Designing a minibinder against the phosphatase KdsC

The target is KdsC, the 3-deoxy-D-manno-octulosonate 8-phosphate phosphatase of Pseudomonadota.

Target sequence: MTTATAKAARVRLMGFDVDGVLTDGRLYYGPEGDTLKAFHTLDGHGLKLLARAGIEPIVISGRTSAALARRCAELGLPLAMGIEDKHAEMATRLAARGLGFEAAGYMGDDVVDLPLMLSCGFSAAPADAHELVKSRADWIAPRPGGRGAVRALCDFLLHAQGRWDELLAPYLRAP

Starting binder, 66 residues: GLEYIDKMKELLKKAKLSKEFKKIFKSIIKKYEENAKEYGKISKSGEKKYTKNAFKEFKESVKLYQ

Co-folded model of the target and the binder:
Amino acid sequence: MTTATAKAARVRLMGFDVDGVLTDGRLYYGPEGDTLKAFHTLDGHGLKLLARAGIEPIVISGRTSAALARRCAELGLPLAMGIEDKHAEMATRLAARGLGFEAAGYMGDDVVDLPLMLSCGFSAAPADAHELVKSRADWIAPRPGGRGAVRALCDFLLHAQGRWDELLAPYLRAP
Amino acid sequence: GLEYIDKMKELLKKAKLSKEFKKIFKSIIKKYEENAKEYGKISKSGEKKYTKNAFKEFKESVKLYQ
Repeated sequence: MTTATAKAARVRLMGFDVDGVLTDGRLYYGPEGDTLKAFHTLDGHGLKLLARAGIEPIVISGRTSAALARRCAELGLPLAMGIEDKHAEMATRLAARGLGFEAAGYMGDDVVDLPLMLSCGFSAAPADAHELVKSRADWIAPRPGGRGAVRALCDFLLHAQGRWDELLAPYLRAP
Repeated sequence: GLEYIDKMKELLKKAKLSKEFKKIFKSIIKKYEENAKEYGKISKSGEKKYTKNAFKEFKESVKLYQ
């Protein structure tokens, strides 16, 4: 039986859904539609640490959002928006990097994410994901979407790849 | 740190859920148990925190489907 840690250790490209993963799943509608998203700062820093470790994060969304684009830009994150077939998008991104799905991971929260999650070498779900998704994920975060789930996954990936101590050491030293 | 896994199993036994949902929730408990053991290799306090949080979310999930 291959453990979640062993699968996580192989990840080179880690995909993240947005709504219900980077956010709490709420959509904020006004007269101009869904224009706002609430992101968590701990998740943002976790994603930066992940990239620093050579575990490339990528954000994949079926929805388009100017707020999402701005957030990803400030974090330096690859972003694919308006994606109808997330599996096909990940396959394209993997091929461009010379990687197969065994080196891919994906964090999703709803049943539409399952085809991609089941194809990836590693899959994760936030604590409040749909129960069917949690039943099939390799790893279930101890926190809900938009409230630290992504940060917890980033920390887990850094541990699984033996990069936690190295990357956190600068923050533990007094100036 | 695995006492919260036992609490989940006990809660599920008493829950008024369909056979299909009990199967789904059993699979979730198994994932939490496996994940907790991996956390335990890193930190025993982390294992306990993980399972405590998992139990909190598990209770809410079972309540939703009863």

The site centres on target helix residues E131, K134 and S135 and the loop from A137 to P142, with T5, A127 and H159 nearby. The binder meets it with helices 2 and 3. All structures and outcomes here come from computation, and nothing has been measured at the bench. Each mutant is made from, and compared with, the best design so far.

1. If S27N and F58L go into the binder, is the complex more or less stable? More stable, by prediction. On helix 2, N27 rests against target S135, whereas S27 hydrogen-bonds to its backbone. Position 58, on helix 3, has no lasting target contact either way, and binder N53 loses its packing against target P142. These contacts do not explain the gain, but both edits carry forward.

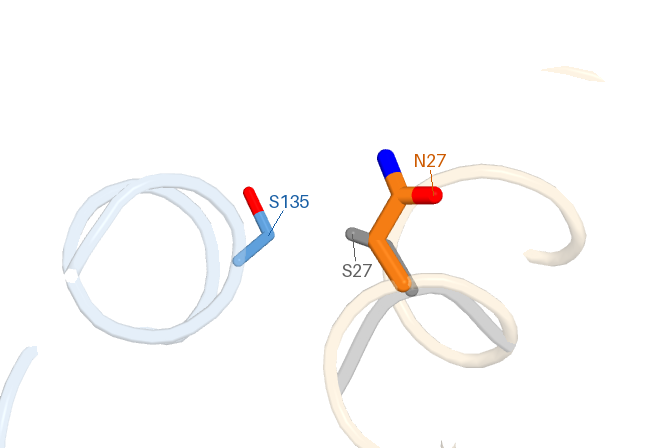
S27N beside target S135, with the old side chain gray, the new one orange and the target blue. Here and below, any dashes link polar atoms that lie close in one sampled model; the text counts only contacts that most of the models share.

2. Would you expect I24T, I28N and K31V to loosen the binder's hold? Yes, the predicted hold loosens greatly. Along helix 2, T24 loses target L132, N28 trades packing against target E131 for a hydrogen bond, and V31 lacks lysine's bond to the target A137 backbone. Binder Y39 and I42 also lose their contacts. The new polar bonds apparently cannot offset these losses.

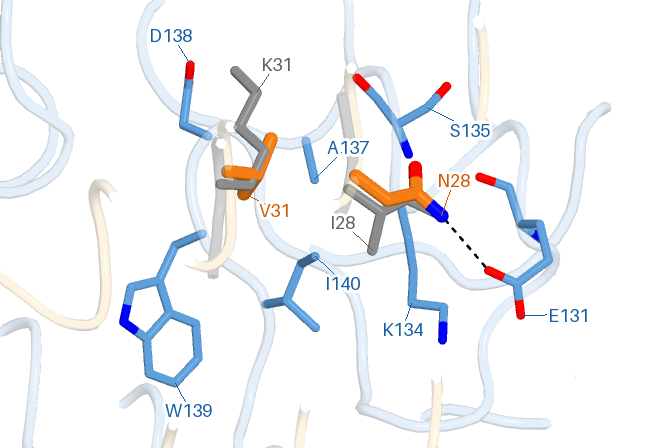
K31V and I28N with target E131, K134, S135, A137 and I140.

3. Do I28S, N53F and E57Y together count as affinity-enhancing, affinity-reducing or affinity-neutral? About neutral, as modelled, so they are not kept. Binder S28 replaces isoleucine's packing with hydrogen bonds to target E131 and the S135 backbone. On helix 3, F53 reaches target R143, while Y57 gives up a salt bridge to target K134 and adds contact with D128 and P144. Gains and losses may cancel.

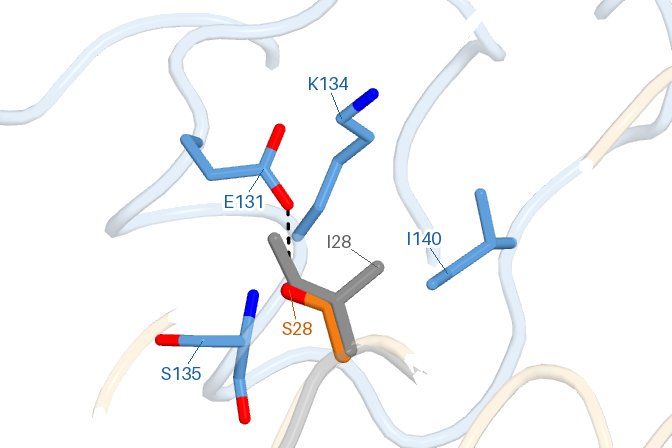
I28S among target E131, K134, S135 and I140.

4. Do I24V and K31L reduce the binder's affinity? Yes, predicted affinity falls sharply. The shorter V24 keeps target E131 but loses L132. Binder L31 lies against target S135, A137, D138 and I140, yet its side chain cannot hydrogen-bond to the A137 backbone. Reach at 24, a donor at 31, or both probably matter.

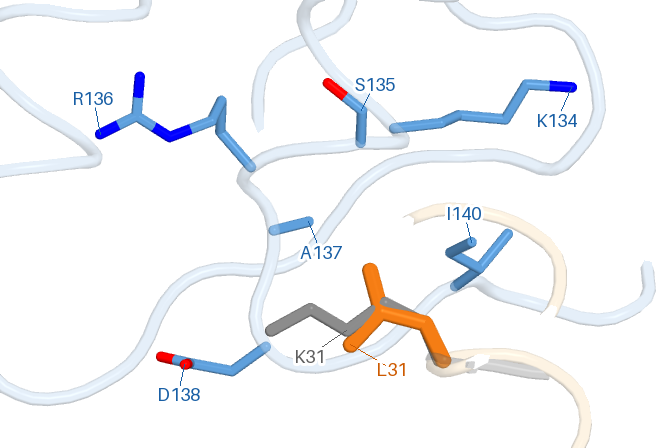
K31L beside target S135, A137, D138 and I140.

5. Does the K30L, I42F, Y65K mutant retain less affinity than the best design so far? Yes, it is predicted to retain less. Binder position 30 hardly engages the target either way, and F42 adds target F156 to its H159 contact. Binder K65 forms a salt bridge with target E131, replacing tyrosine's hydrogen bond and packing, while binder S61 loses E131 too. A charge pair may be a poor substitute for that snug fit.

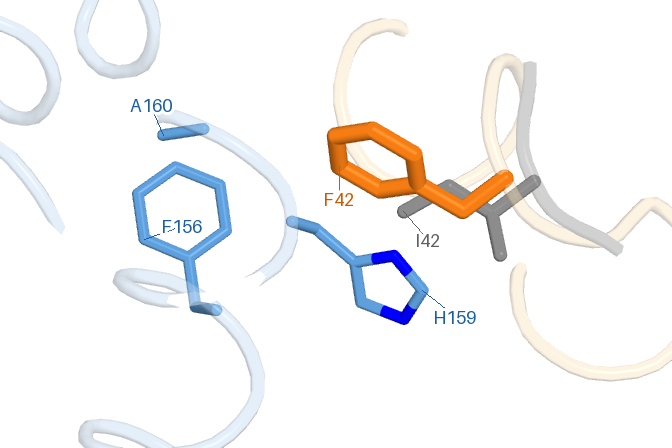
I42F next to target F156, H159 and A160.

6. What do E38N and I42E do to binding? Decline, and the computed drop is large. On helix 2, N38 keeps the hydrogen bond to target T5 and adds one to T2. Binder E42, however, only grazes target H159, and binder Y39 comes off target W139. Replacing a nonpolar packing residue with a charged one is a plausible cause, though neither edit is tested alone.

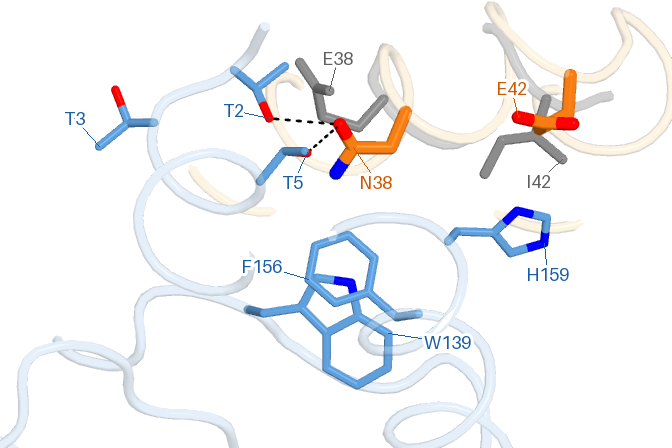
E38N and I42E with target T2, T5, W139 and H159.

7. With I42K, Y50F and S61A, is the complex more or less stable? Far less stable in the prediction, which finds no reliable placement for the binder. New contacts therefore cannot be read. Chemically, the edits put a charge where I42 meets target H159 and strip the hydroxyls from binder Y50 and S61, which bond to the target I140 backbone and E131, respectively. Their separate effects are unresolved.

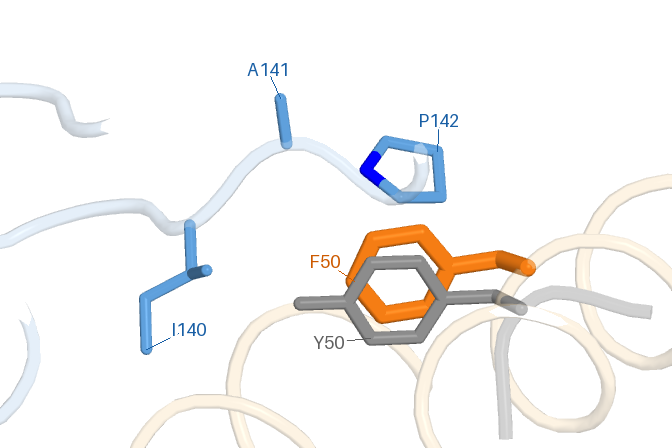
Y50F near target I140, A141 and P142.

8. Would you expect Y50I alone to loosen the hold? Yes, the modelled hold is much looser. On helix 3, isoleucine still touches target P142 but loses the hydrogen bond to the I140 backbone. Binder N35, Y39 and E57 also lose contacts with target D138, W139 and A127, respectively. Tyrosine's long, hydroxyl-tipped ring probably helps seat the binder along this loop.

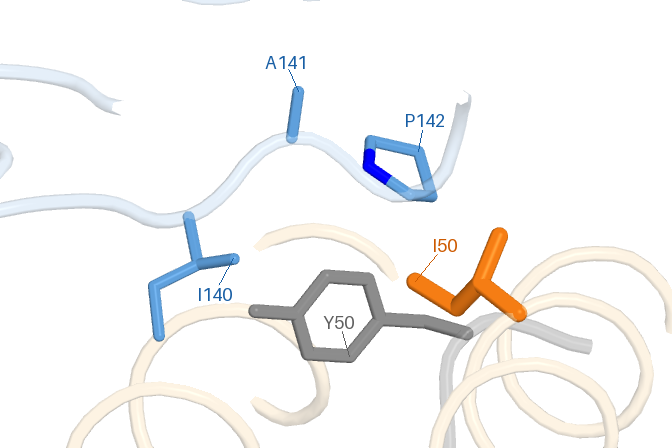
Y50I near target I140, A141 and P142.

9. How would you categorise I24S, Y39V and E57N: enhancing, reducing or neutral? Affinity-reducing, by prediction. Binder S24 loses the packing against target E131 and L132, and V39 falls short of target W139. Binder N57 exchanges the salt bridge with target K134 for a hydrogen bond to the P142 backbone, and binder S61 gains one to K134. Lost packing seems to outweigh the added bonds.

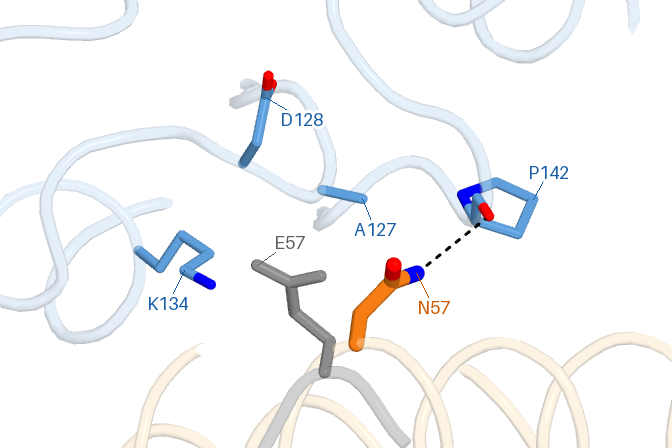
E57N with target A127, K134 and P142.

10. Do F25L, Y32H and I42F reduce affinity? Yes, computed affinity drops steeply. On helix 2, L25 only brushes target E131, where phenylalanine packs, and binder F21 picks up that contact. Binder H32 and F42 still meet target I140 and H159. Large rings may matter at 25 and 32, or F42 may fit poorly, but the contacts hardly explain so large a loss.

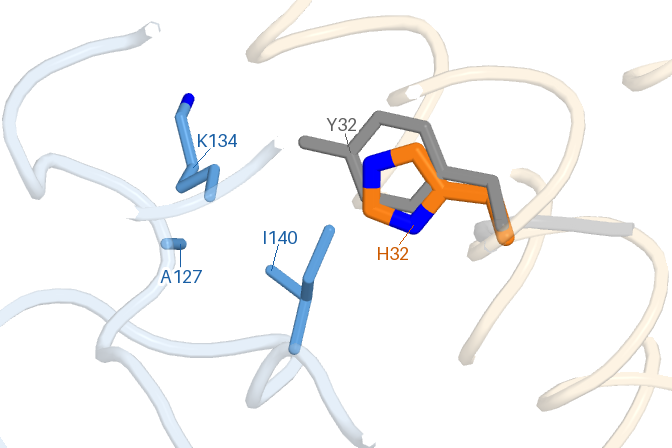
Y32H beside target A127, K134 and I140.

11. Does the K31R, N35A, Y39W mutant retain less affinity than the best design so far? Yes, far less is predicted, and no dependable binding arrangement emerges. Alanine cannot make binder N35's hydrogen bonds to the target backbone at D138 and I140. The bulkier R31 and W39 might also crowd target A137 and W139. Any of these could unseat helix 2.

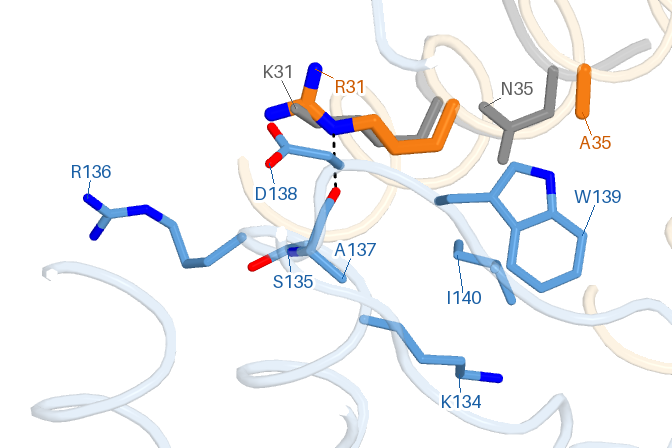
K31R and N35A along target A137, D138, W139 and I140.

12. What verdict describes the effect of Y32V and Y65W on binding? Decline, as modelled. Binder V32 scarcely reaches target I140, and binder K31 loses its packing there too. Binder W65 only skims target E131, without tyrosine's hydrogen bond. Valine may be too short, and tryptophan the wrong shape.

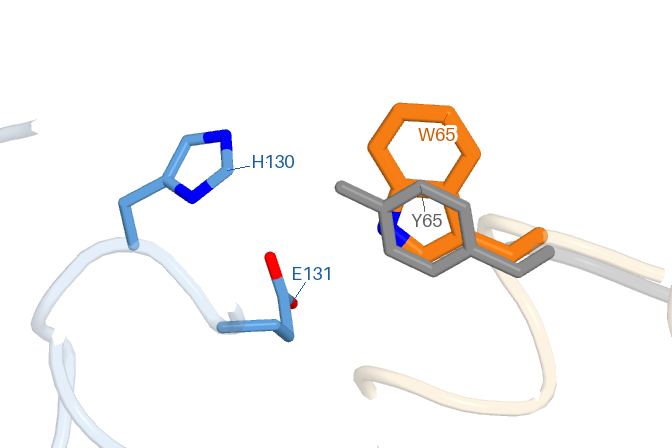
Y65W beside target H130 and E131.

13. If Y32Q, I42H and Y65N go in, is the complex more or less stable? Much less stable, by prediction, with the binder's position too uncertain to assign contacts. The original side chains lie against target I140, H159 and E131, respectively. All the replacements are more polar, so lost nonpolar surface is a likely contributor.

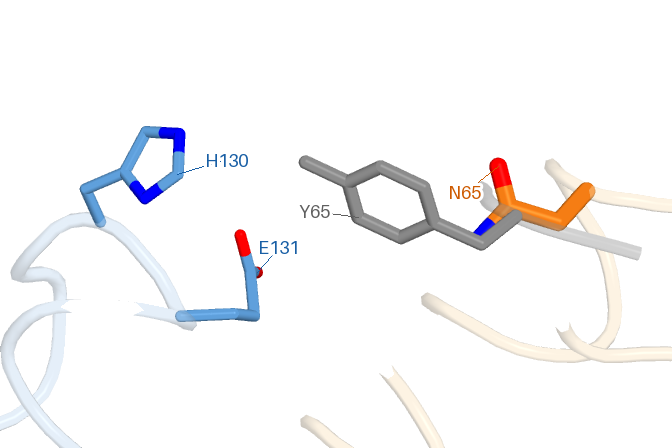
Y65N, laid onto the earlier design's pose, near target H130 and E131.

14. Would you expect E57Y by itself to loosen the hold? No, the predicted hold tightens, and the edit carries forward. Tyrosine stays against target A127 and gives up the salt bridge to target K134. A ring may cover that small nonpolar side chain better than glutamate does, although no new contact appears. This suggests that the accompanying edits in mutant 3 offset its benefit.

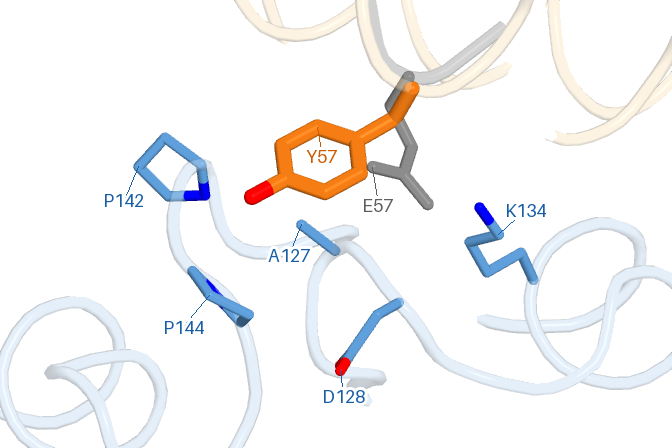
E57Y with target A127, K134, P142 and P144.

15. Are F21M, G46A and S61A enhancing, reducing or neutral? Affinity-enhancing, as computed, and all are kept. Binder A61 still sits against target E131 without serine's hydrogen bond, and binder Y57 now reaches target P144. Binder positions 21 and 46 have no persistent target contact before or after. Alanine favors helices, so A46 and A61 may steady helix 3, but no edit can be credited alone.

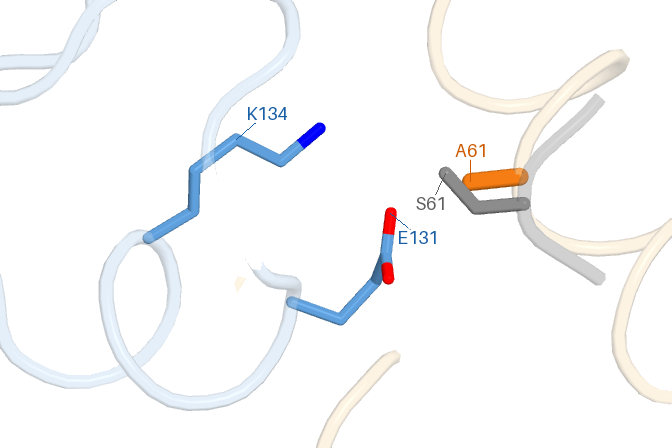
S61A beside target E131 and K134.

The best design overall is mutant 15, carrying F21M, S27N, G46A, E57Y, F58L and S61A. It is predicted to bind far better than the start, with a confidently modelled interface.

Final sequence: GLEYIDKMKELLKKAKLSKEMKKIFKNIIKKYEENAKEYGKISKSAEKKYTKNAFKYLKEAVKLYQ

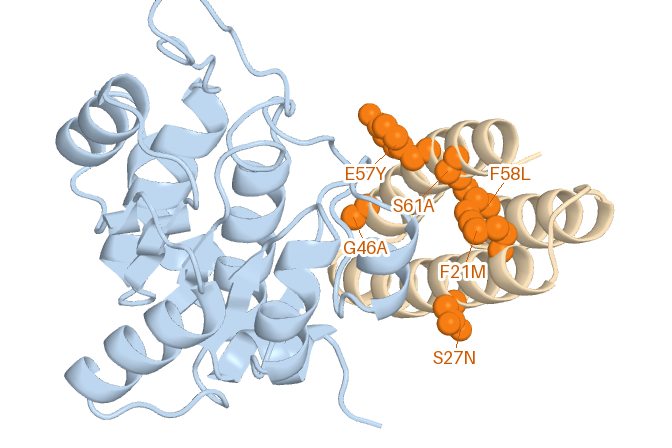
The final complex, with the target pale blue, the binder pale orange and side chains that differ from the start as orange spheres.

What does KdsC want from a binder? The predictions favor side chains that hydrogen-bond to the backbone of its A137 to I140 loop: binder K31, N35 and Y50. The evidence is clearest for Y50, the only one of these changed alone.

Around those bonds, they favor nonpolar and aromatic packing. Binder I24, F25, I28 and Y65 gather around target E131, while binder Y32 covers target I140, I42 meets target H159, and Y57 spans target A127 and P144. Alanine suffices at binder position 61.

The predictions argue against shrinking the large packing residues, trading them for polar or charged ones, or removing the donors that face the loop. Extra bulk is no sure gain either, since mutants containing F42 or W65 fare worse. Most of these preferences come from combined edits, so the overall pattern is firmer than the verdict at any one position.